# Antibody mutations at the CueR interface

The target is the HTH-type transcriptional regulator CueR: MNIGMVASESGLPAKTIRYYEDIGLITPSRLENGYRSYNQQDAEKLRFLQRARSLGFSIEDCRKLLSLYEDKNRASADVKAVARKHLGKVEQKIRELESLRGTLNELVKCCHGDDRPDCPIINDLTGKEA

The starting antibody Fv, with its heavy chain (HC) and light chain (LC) each numbered sequentially: VH: QVQLQESGPGLVKPSETLSLTCTVSDFSVGLDNWHWVRQAPGKGLEWLGVIYPKGRTTYNTPFTSRLTISVDTSKNQFSLKLSSVTAADTAVYYCARQDESYFDHWGQGTLVTVSS VL: EIVLTQSPDFQSVTPKEKVTITCRASQSIDDSEHWYQQKPDQSPKLLIKHASTLESGIPSRFSGSGSGTDFTLTINSLEAEDAATYYCQQDDLYLTTFGQGTKLEIK

In silico complex, binder last:
């Protein structure tokens, strides 16, 4: 795959993919003409990076998570501890998103009765609660 | 938390070489792209150049003949040398870390004055 | 080279008003445009990345919009602490450029 194809598949801008190569998060092969060639494993790493970054993980966090994916000495206690710490961050983020979903669900329920200009949650926000 | 700190002489004579060092803390200098940006008094920001983890550099066009950016991984530092300086090179010099295509961490800046 | 042109260069503003600053690129940069705030004697601080994504810890009164060549930074209820110079920035593969800056002062 060329950079345009892998950008489309991963949902990452080509500039971001080049940045990840610059800092060693991904190492694509080079074709005889010097162009980058991305294999399926590269595409999987890029999709993982896109997802982790969208969830608020830093570059430092992503580097640690990718090392778990590529560690040839896997199944160490240190690998499990790193994974557990990052799982905790993911669980906290899930709770935050679940709270937002609850708020949005209440908004949708308020508007379900087809009285479009008369939503009780919007009235509460404007101070019309009685 | 990544931290950057510029250091170097605050006064440089015309025609000499301006030399600055950025010390990086809590992050390995070999793991990201590092930039120099300057700001003349009362003027805007001017990008100077970048050094990549393996030592490759890219310089802003007006500076390609005078600018050298280097890295010292053993000291966790990267450096700027600007040769043949004039009064026009008087500025506050910043080092910065790249995240994606933007700069998420900056040094505090150091004023360098070019004067006889 | 891609030139970023900001407007206005300077604006004197009243607290609690809405402020709009524009940045125009000489060529399309898609959404690879970023905004910085610089207070006197301080280093620049990232506000908005990728045209519209607010950096962590930045107040929600700041917002950004645009793509292609025309970009906007908006402060929806200006506070006194927002008096600063604002810069847009782009990265065209190998070369970074900044806009010339927009200085906001409080009346």
């Amino acid at each position: 795959m060329n950079i345009g194809m892998v950008a489309s598949e991963s949902g990452l801008p080509a500039k971001t993919i080049r940045y990840y190569e610059d800092i060693g998060l991904i190492t694509p092969s080079r074709l005889e003409n010097g162009y980058r060639s991305y294999n399926q494993q590269d595409a999987e790493k890029l999709r993982f990076l896109q997802r982790a970054r969208s969830l608020g993980f830093s570059i430092e966090d992503c580097r640690k998570l990718l090392s778990l994916y590529e560690d040839k000495n896997r199944a160490s206690a240190d690998v499990k501890a790193v994974a557990r710490k990052h799982l905790g961050k993911v669980e906290q983020k899930i709770r935050e998103l679940e709270s937002l979903r609850g708020t949005l669900n209440e908004l949708v329920k308020c508007c379900h009765g087809d009285d479009r200009p008369d939503c009780p949650i919007i009235n509460d926000l404007t101070g019309k609660e009685a | 938390q990544v931290q950057l700190q510029e250091s170097g002489p605050g006064l440089v004579k015309p025609s000499e070489t301006l030399s600055l060092t950025c010390t990086v803390s809590d992050f390995s200098v070999g793991l990201d792209n590092w930039h120099w940006v300057r700001q003349a008094p009362g003027k805007g920001l001017e990008w100077l150049g970048v050094i990549y983890p393996k030592g490759r550099t890219t310089y802003n066009t007006p500076f390609t003949s005078r600018l050298t950016i280097s890295v010292d991984t053993s000291k966790n530092q990267f450096s700027l040398k600007l040769s043949s300086v004039t009064a026009a090179d008087t500025a506050v010099y910043y080092c910065a870390r790249q995240d994606e295509s933007y700069f998420d961490h900056w040094g505090q800046g150091t004023l360098v004055t070019v004067s006889s | 080279e891609i030139v970023l042109t900001q407007s206005p260069d300077f604006q004197s503003v009243t607290p609690k008003e809405k402020v709009t600053i524009t940045c125009r690129a000489s060529q399309s940069i898609d959404d690879s445009e970023h905004w910085y705030q610089q207070k006197p004697d301080q280093s620049p601080k990232l506000l908005i990345k990728h045209a519209s994504t607010l950096e962590s810890g930045i107040p929600s009164r700041f917002s950004g919009s645009g793509s292609g060549t025309d970009f906007t930074l908006t402060i929806n209820s200006l506070e006194a602490e927002d008096a600063a110079t604002y810069y847009c920035q782009q990265d065209d593969l190998y070369l970074t450029t900044f806009g010339q800056g927009t200085k906001l002062e409080i009346k």

All the structures and binding outcomes here are computed predictions, not measurements.

## HC Leu31Trp

With HC Leu31Trp in CDR-H1, predicted binding is weaker than for the starting design, which remains the baseline. The leucine rests against CueR Arg63 and hydrogen-bonds to it through the backbone. The mutant cannot be placed reliably on the target, so crowding by the larger tryptophan is only a possible explanation.

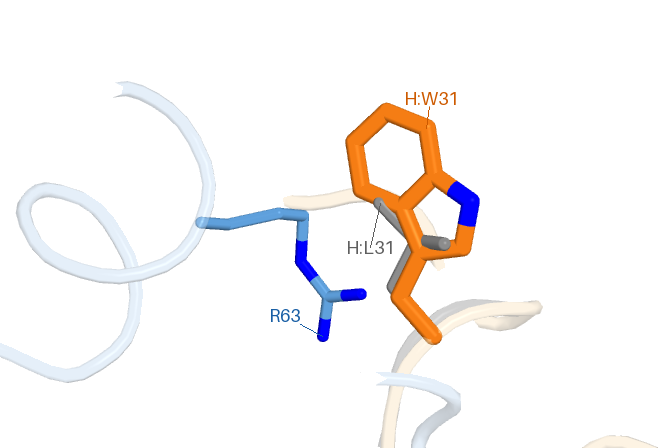
HC Leu31Trp overlaid on the baseline pose, with the old side chain in gray, the new one in orange and CueR Arg63 in blue. Dashes in these pictures mark polar contacts in a single prediction; the description keeps to bonds found in a majority of the models.

## HC Leu31Glu and HC Asn33Tyr

Pairing HC Leu31Glu with HC Asn33Tyr lowers predicted affinity. HC Asn33, also in CDR-H1, only grazes CueR Tyr19, Asp22 and Ile23. Glutamate might seem a natural partner for CueR Arg63, but no dependable binding arrangement emerges, and the two mutations' effects cannot be separated.

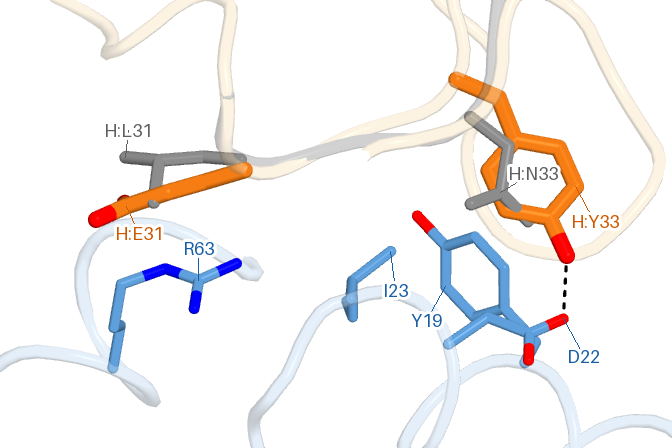
HC Leu31Glu and HC Asn33Tyr, with CueR Tyr19, Asp22, Ile23 and Arg63.

## LC Ser32Asp

LC Ser32Asp, in CDR-L1, makes predicted binding stronger. Serine lies against CueR Lys15, and aspartate keeps that contact while adding a salt bridge. The gain probably comes from placing a negative charge beside the lysine's positive one. This mutant becomes the baseline.

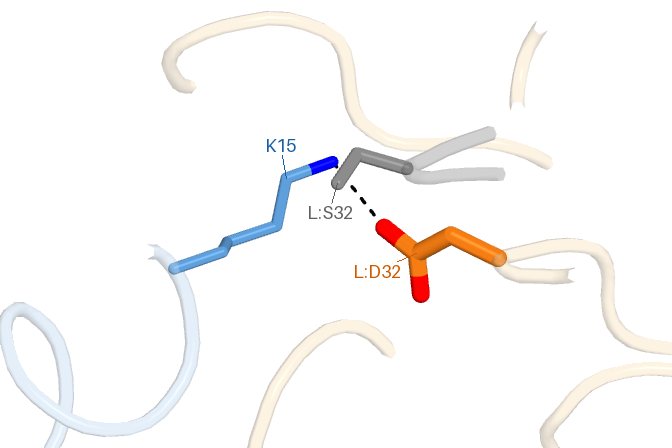
LC Ser32Asp beside CueR Lys15.

## HC Pro53Asn

Predicted affinity is much lower with HC Pro53Asn. The CDR-H2 proline sits against CueR Asp22, while the mutant has no trustworthy placement. Proline's ring restricts the backbone, so a more flexible residue may cost the loop a useful shape.

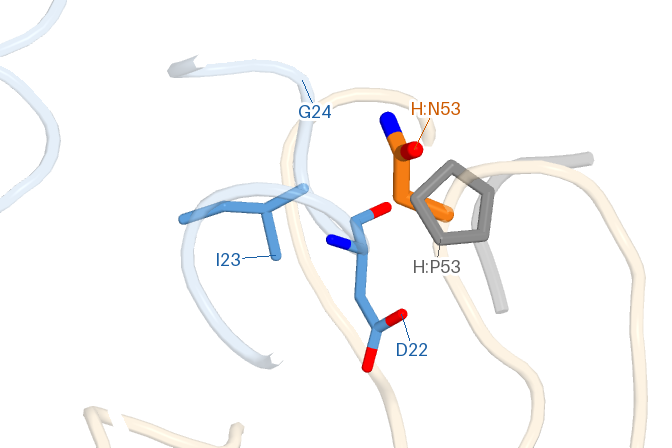
HC Pro53Asn, with CueR Asp22, Ile23 and Gly24.

## HC Leu31Tyr

HC Leu31Tyr gives much weaker predicted binding. The modelled complex is too uncertain to show what replaces leucine's contacts with CueR Arg63. Taken with the tryptophan mutant, this suggests that large aromatic rings fit poorly here.

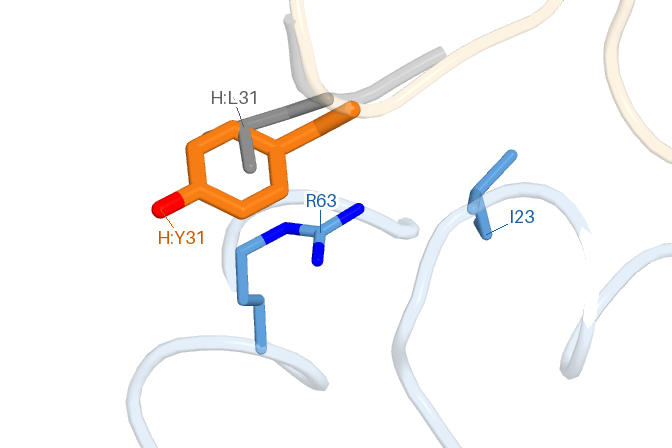
HC Leu31Tyr overlaid on the baseline pose, with CueR Ile23 and Arg63.

## HC Asn33Tyr and LC Leu93Trp

Together, HC Asn33Tyr and LC Leu93Trp yield lower predicted affinity. Unlike the asparagine, the tyrosine presses against CueR Tyr19 and Asp22, hydrogen-bonding to the latter. In CDR-L3, where the baseline leucine has no consistent contact, tryptophan reaches CueR Lys15, Arg18 and Tyr19.

However, HC Tyr52 loses its packing against CueR Asp22, as does HC Gln98 against CueR Tyr19. The new rings may gain their contacts at the expense of more useful ones.

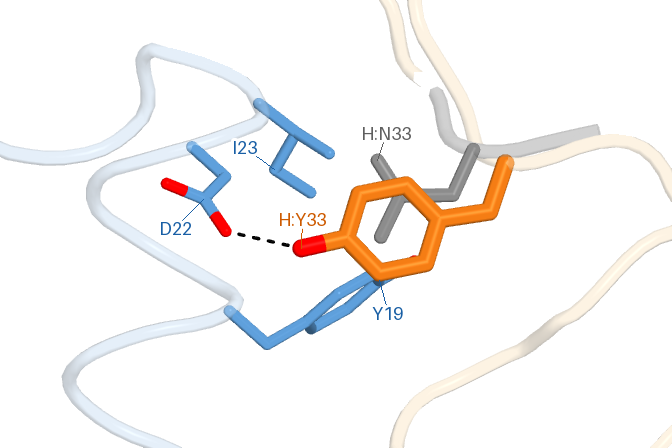
HC Asn33Tyr, with CueR Tyr19, Asp22 and Ile23.

## HC Asn33Tyr and HC Pro53Lys

When HC Asn33Tyr comes with HC Pro53Lys, predicted binding is far weaker. Lysine could in principle pair with CueR Asp22, which the proline touches, but no reliable complex supports that idea. The result resembles the earlier proline replacement, although the tyrosine may share responsibility.

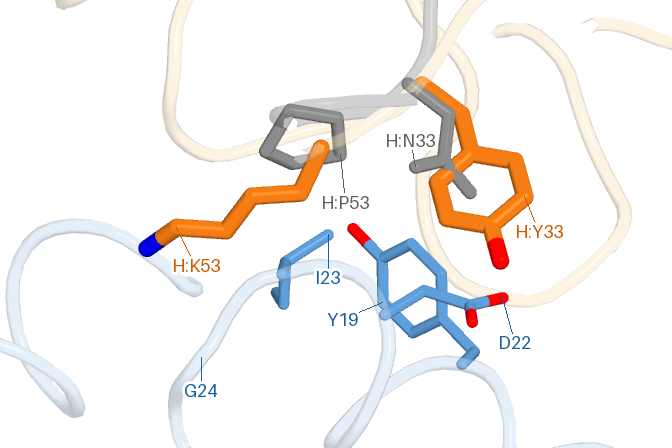
HC Asn33Tyr and HC Pro53Lys overlaid on the baseline pose, with CueR Tyr19, Asp22, Ile23 and Gly24.

## HC Asn33Val

Predicted affinity is higher with HC Asn33Val, which joins the baseline. Much like asparagine, valine only brushes CueR Tyr19 and Ile23, but other residues change partners. HC Asp32 leaves CueR Tyr19 for a salt bridge with CueR Arg63, which also brings it near the negative CueR Glu60. HC Gln98 loses its backbone hydrogen bond to CueR Tyr19. The small, branched valine may therefore act indirectly, by changing how the loop sits.

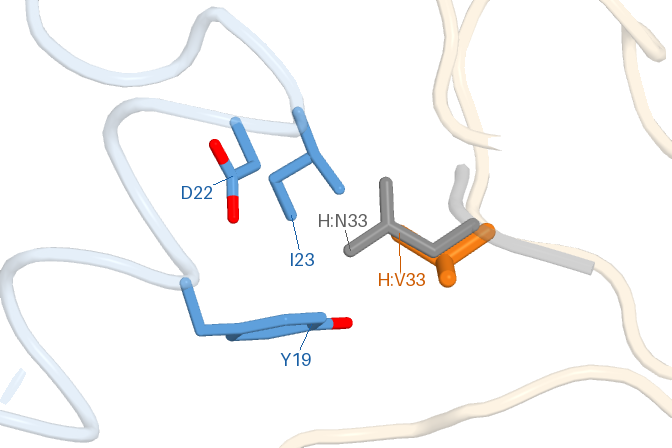
HC Asn33Val, with CueR Tyr19, Asp22 and Ile23.

## HC Val33Tyr

HC Val33Tyr leaves predicted binding much weaker. Tyrosine lies against CueR Tyr19, Asp22 and Ile23 and hydrogen-bonds to that aspartate. HC Asp32 and HC Gln98 recover their hydrogen bonds to CueR Tyr19, and HC Pro53 meets CueR Ile23.

Meanwhile, HC Asp32 moves away from CueR Glu60 and loses its salt bridge to CueR Arg63, and HC Tyr52 again loses its contact with CueR Asp22. Tyrosine here seems to disturb its neighbors more than its own contacts repay.

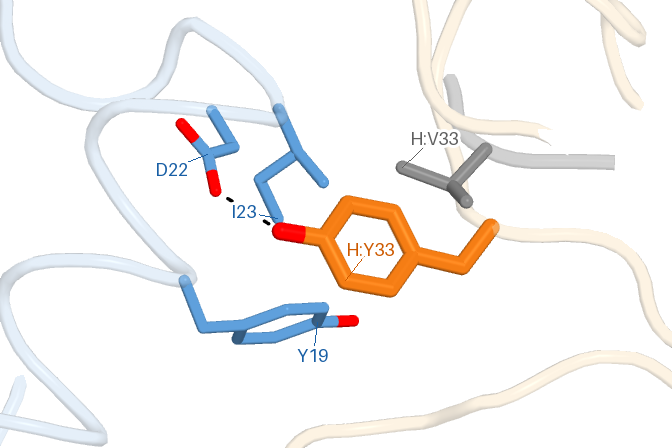
HC Val33Tyr, with CueR Tyr19, Asp22 and Ile23.

## HC Asp32Asn and HC Tyr102Phe

Combining HC Asp32Asn with HC Tyr102Phe gives stronger predicted binding, and both enter the baseline. Neutral asparagine gives up the salt bridge to CueR Arg63 and only skims CueR Ile23 and Glu60, plausibly relieving repulsion from that glutamate. In CDR-H3, tyrosine's faint contact with CueR Arg53 gives way to a phenylalanine with no regular target partner.

The antibody also shifts on the target, and HC Gln98 regains its backbone hydrogen bond to CueR Tyr19. Neither mutation can be credited alone.

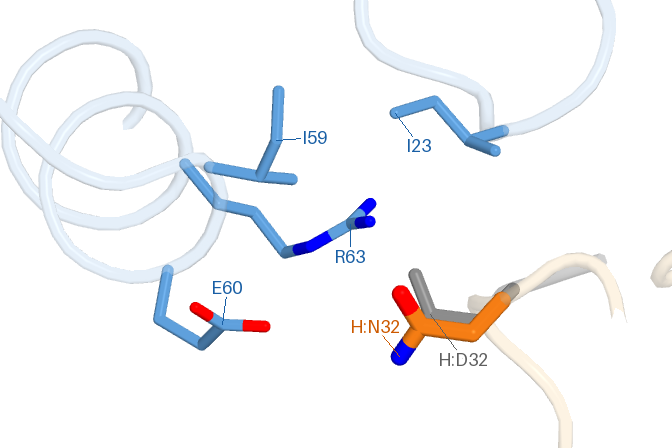
HC Asp32Asn, with CueR Ile23, Ile59, Glu60 and Arg63.

## HC Asp99Glu

With HC Asp99Glu in CDR-H3, predicted affinity is far lower. Both acids form a salt bridge with CueR Arg53. LC Leu93 gains contact with CueR Lys15 and Arg18, while the backbone hydrogen bond from HC Gln98 to CueR Tyr19 disappears. Glutamate's extra carbon may displace the loop, but the contacts do not clearly explain so large a drop.

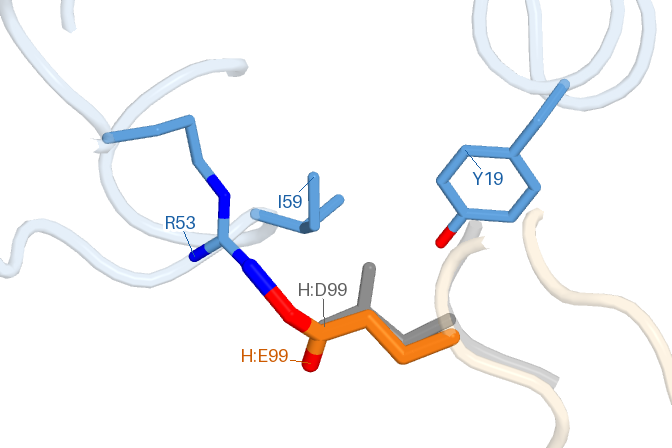
HC Asp99Glu, with CueR Tyr19, Arg53 and Ile59.

## HC Phe27Tyr and HC Leu31His

The CDR-H1 pair HC Phe27Tyr and HC Leu31His weakens predicted binding. Tyrosine keeps phenylalanine's packing against CueR Glu60 and adds a hydrogen bond to it, while histidine preserves leucine's contacts with CueR Arg63. HC Asn32 and HC Val33 both gain contact with CueR Tyr19.

However, HC Arg97 loses its salt bridge to CueR Glu60, and LC Asp32 loses its packing against CueR Lys15. The new hydroxyl may compete for the glutamate, though either mutation could be responsible.

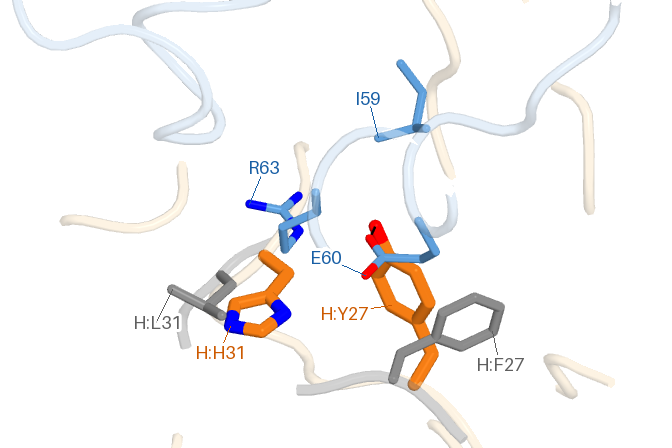
HC Phe27Tyr and HC Leu31His, with CueR Ile59, Glu60 and Arg63.

## HC Glu100Gln

Predicted binding is much weaker with HC Glu100Gln. This CDR-H3 glutamate nestles against CueR Thr16 and Tyr19 and forms a salt bridge with CueR Arg53. Glutamine is nearly the same shape, yet the mutant finds no convincing position on the target, which points to the lost charge.

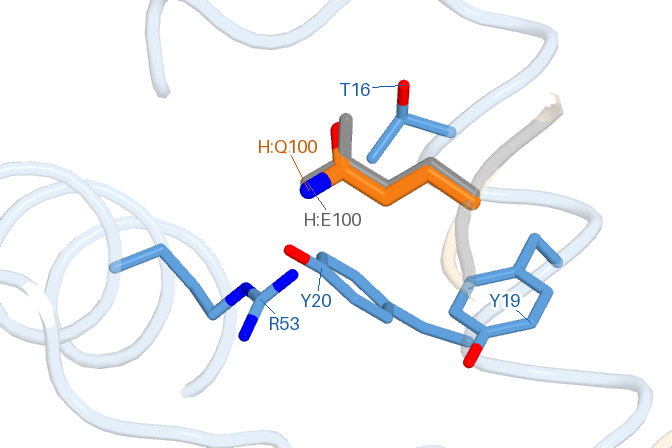
HC Glu100Gln overlaid on the baseline pose, with CueR Thr16, Tyr19, Tyr20 and Arg53.

## HC Leu31Glu and HC Asp99Gln

HC Leu31Glu plus HC Asp99Gln results in far lower predicted affinity. The mutant replaces both the leucine against CueR Arg63 and an acid paired with CueR Arg53. Either loss could matter, and its structure is too uncertain to distinguish them.

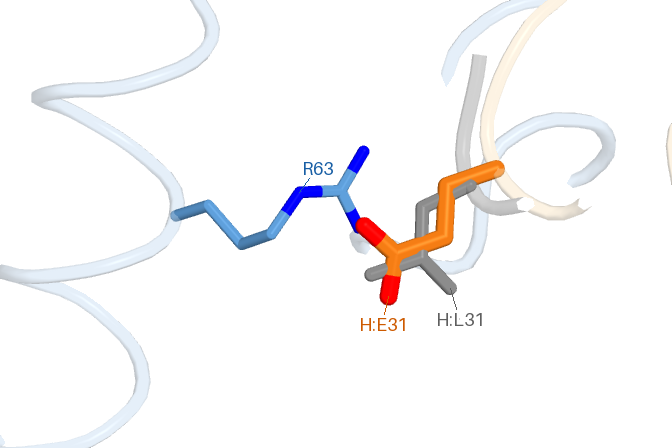
HC Leu31Glu beside CueR Arg63.

## HC Glu100Phe

For HC Glu100Phe, predicted binding is far weaker, so the baseline stands. Phenylalanine might cover CueR Thr16 and Tyr19, but it cannot replace the salt bridge to CueR Arg53. As with glutamine, no credible complex emerges, consistent with a need for negative charge here.

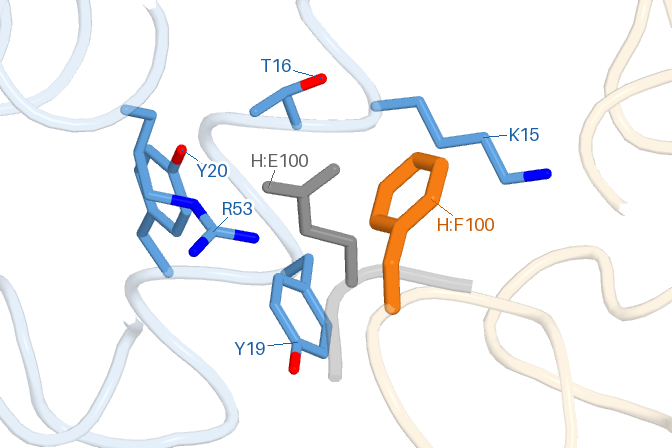
HC Glu100Phe, with CueR Lys15, Thr16, Tyr19, Tyr20 and Arg53.

## The final design

The best design of the series carries LC Ser32Asp, HC Asn33Val, HC Asp32Asn and HC Tyr102Phe. Its predicted affinity is much higher than the starting design's, and its interface is modelled with moderate confidence.

Its sequence is: VH: QVQLQESGPGLVKPSETLSLTCTVSDFSVGLNVWHWVRQAPGKGLEWLGVIYPKGRTTYNTPFTSRLTISVDTSKNQFSLKLSSVTAADTAVYYCARQDESFFDHWGQGTLVTVSS VL: EIVLTQSPDFQSVTPKEKVTITCRASQSIDDDEHWYQQKPDQSPKLLIKHASTLESGIPSRFSGSGSGTDFTLTINSLEAEDAATYYCQQDDLYLTTFGQGTKLEIK

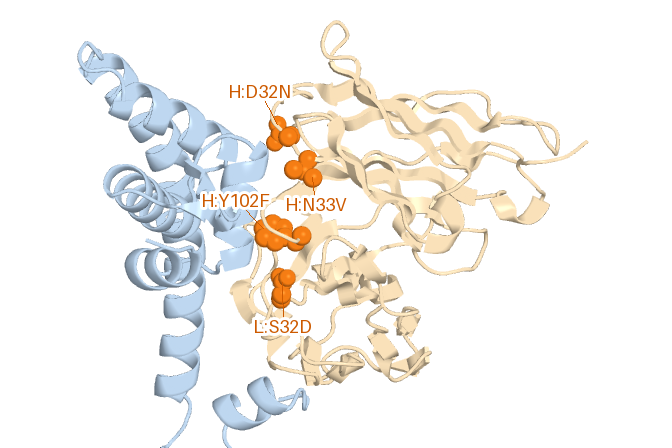
The whole final complex, with CueR in pale blue, the antibody in pale orange and the side chains that differ from the start as orange spheres.

## What CueR wants from a binder

The predictions favor matching charges along CueR's helices: HC Asp99 and HC Glu100 for target Arg53, LC Asp32 for target Lys15, HC Arg56 for target Asp22, and HC Arg97 for target Glu60. Length appears to matter too, with the shorter acid preferred at HC position 99.

Around these pairs, they favor keeping hydrophobic and aromatic packing: HC Phe27 on target Glu60, HC Leu31 on target Arg63, HC Tyr52 on target Asp22, and HC Pro53 on target Asp22 and Ile23. Backbone hydrogen bonds link HC Leu31, HC Gln98 and LC Asp91 to target Arg63, Tyr19 and Lys15, respectively. A compact valine suits HC position 33, and neutral HC Asn32 is favored together with HC Phe102.

The predictions argue against large aromatics at HC position 31, tyrosine at HC position 33, replacing HC Pro53 and removing the charge of HC Glu100. Extra contacts tend not to improve predicted binding when bulky side chains gain them by displacing existing ones.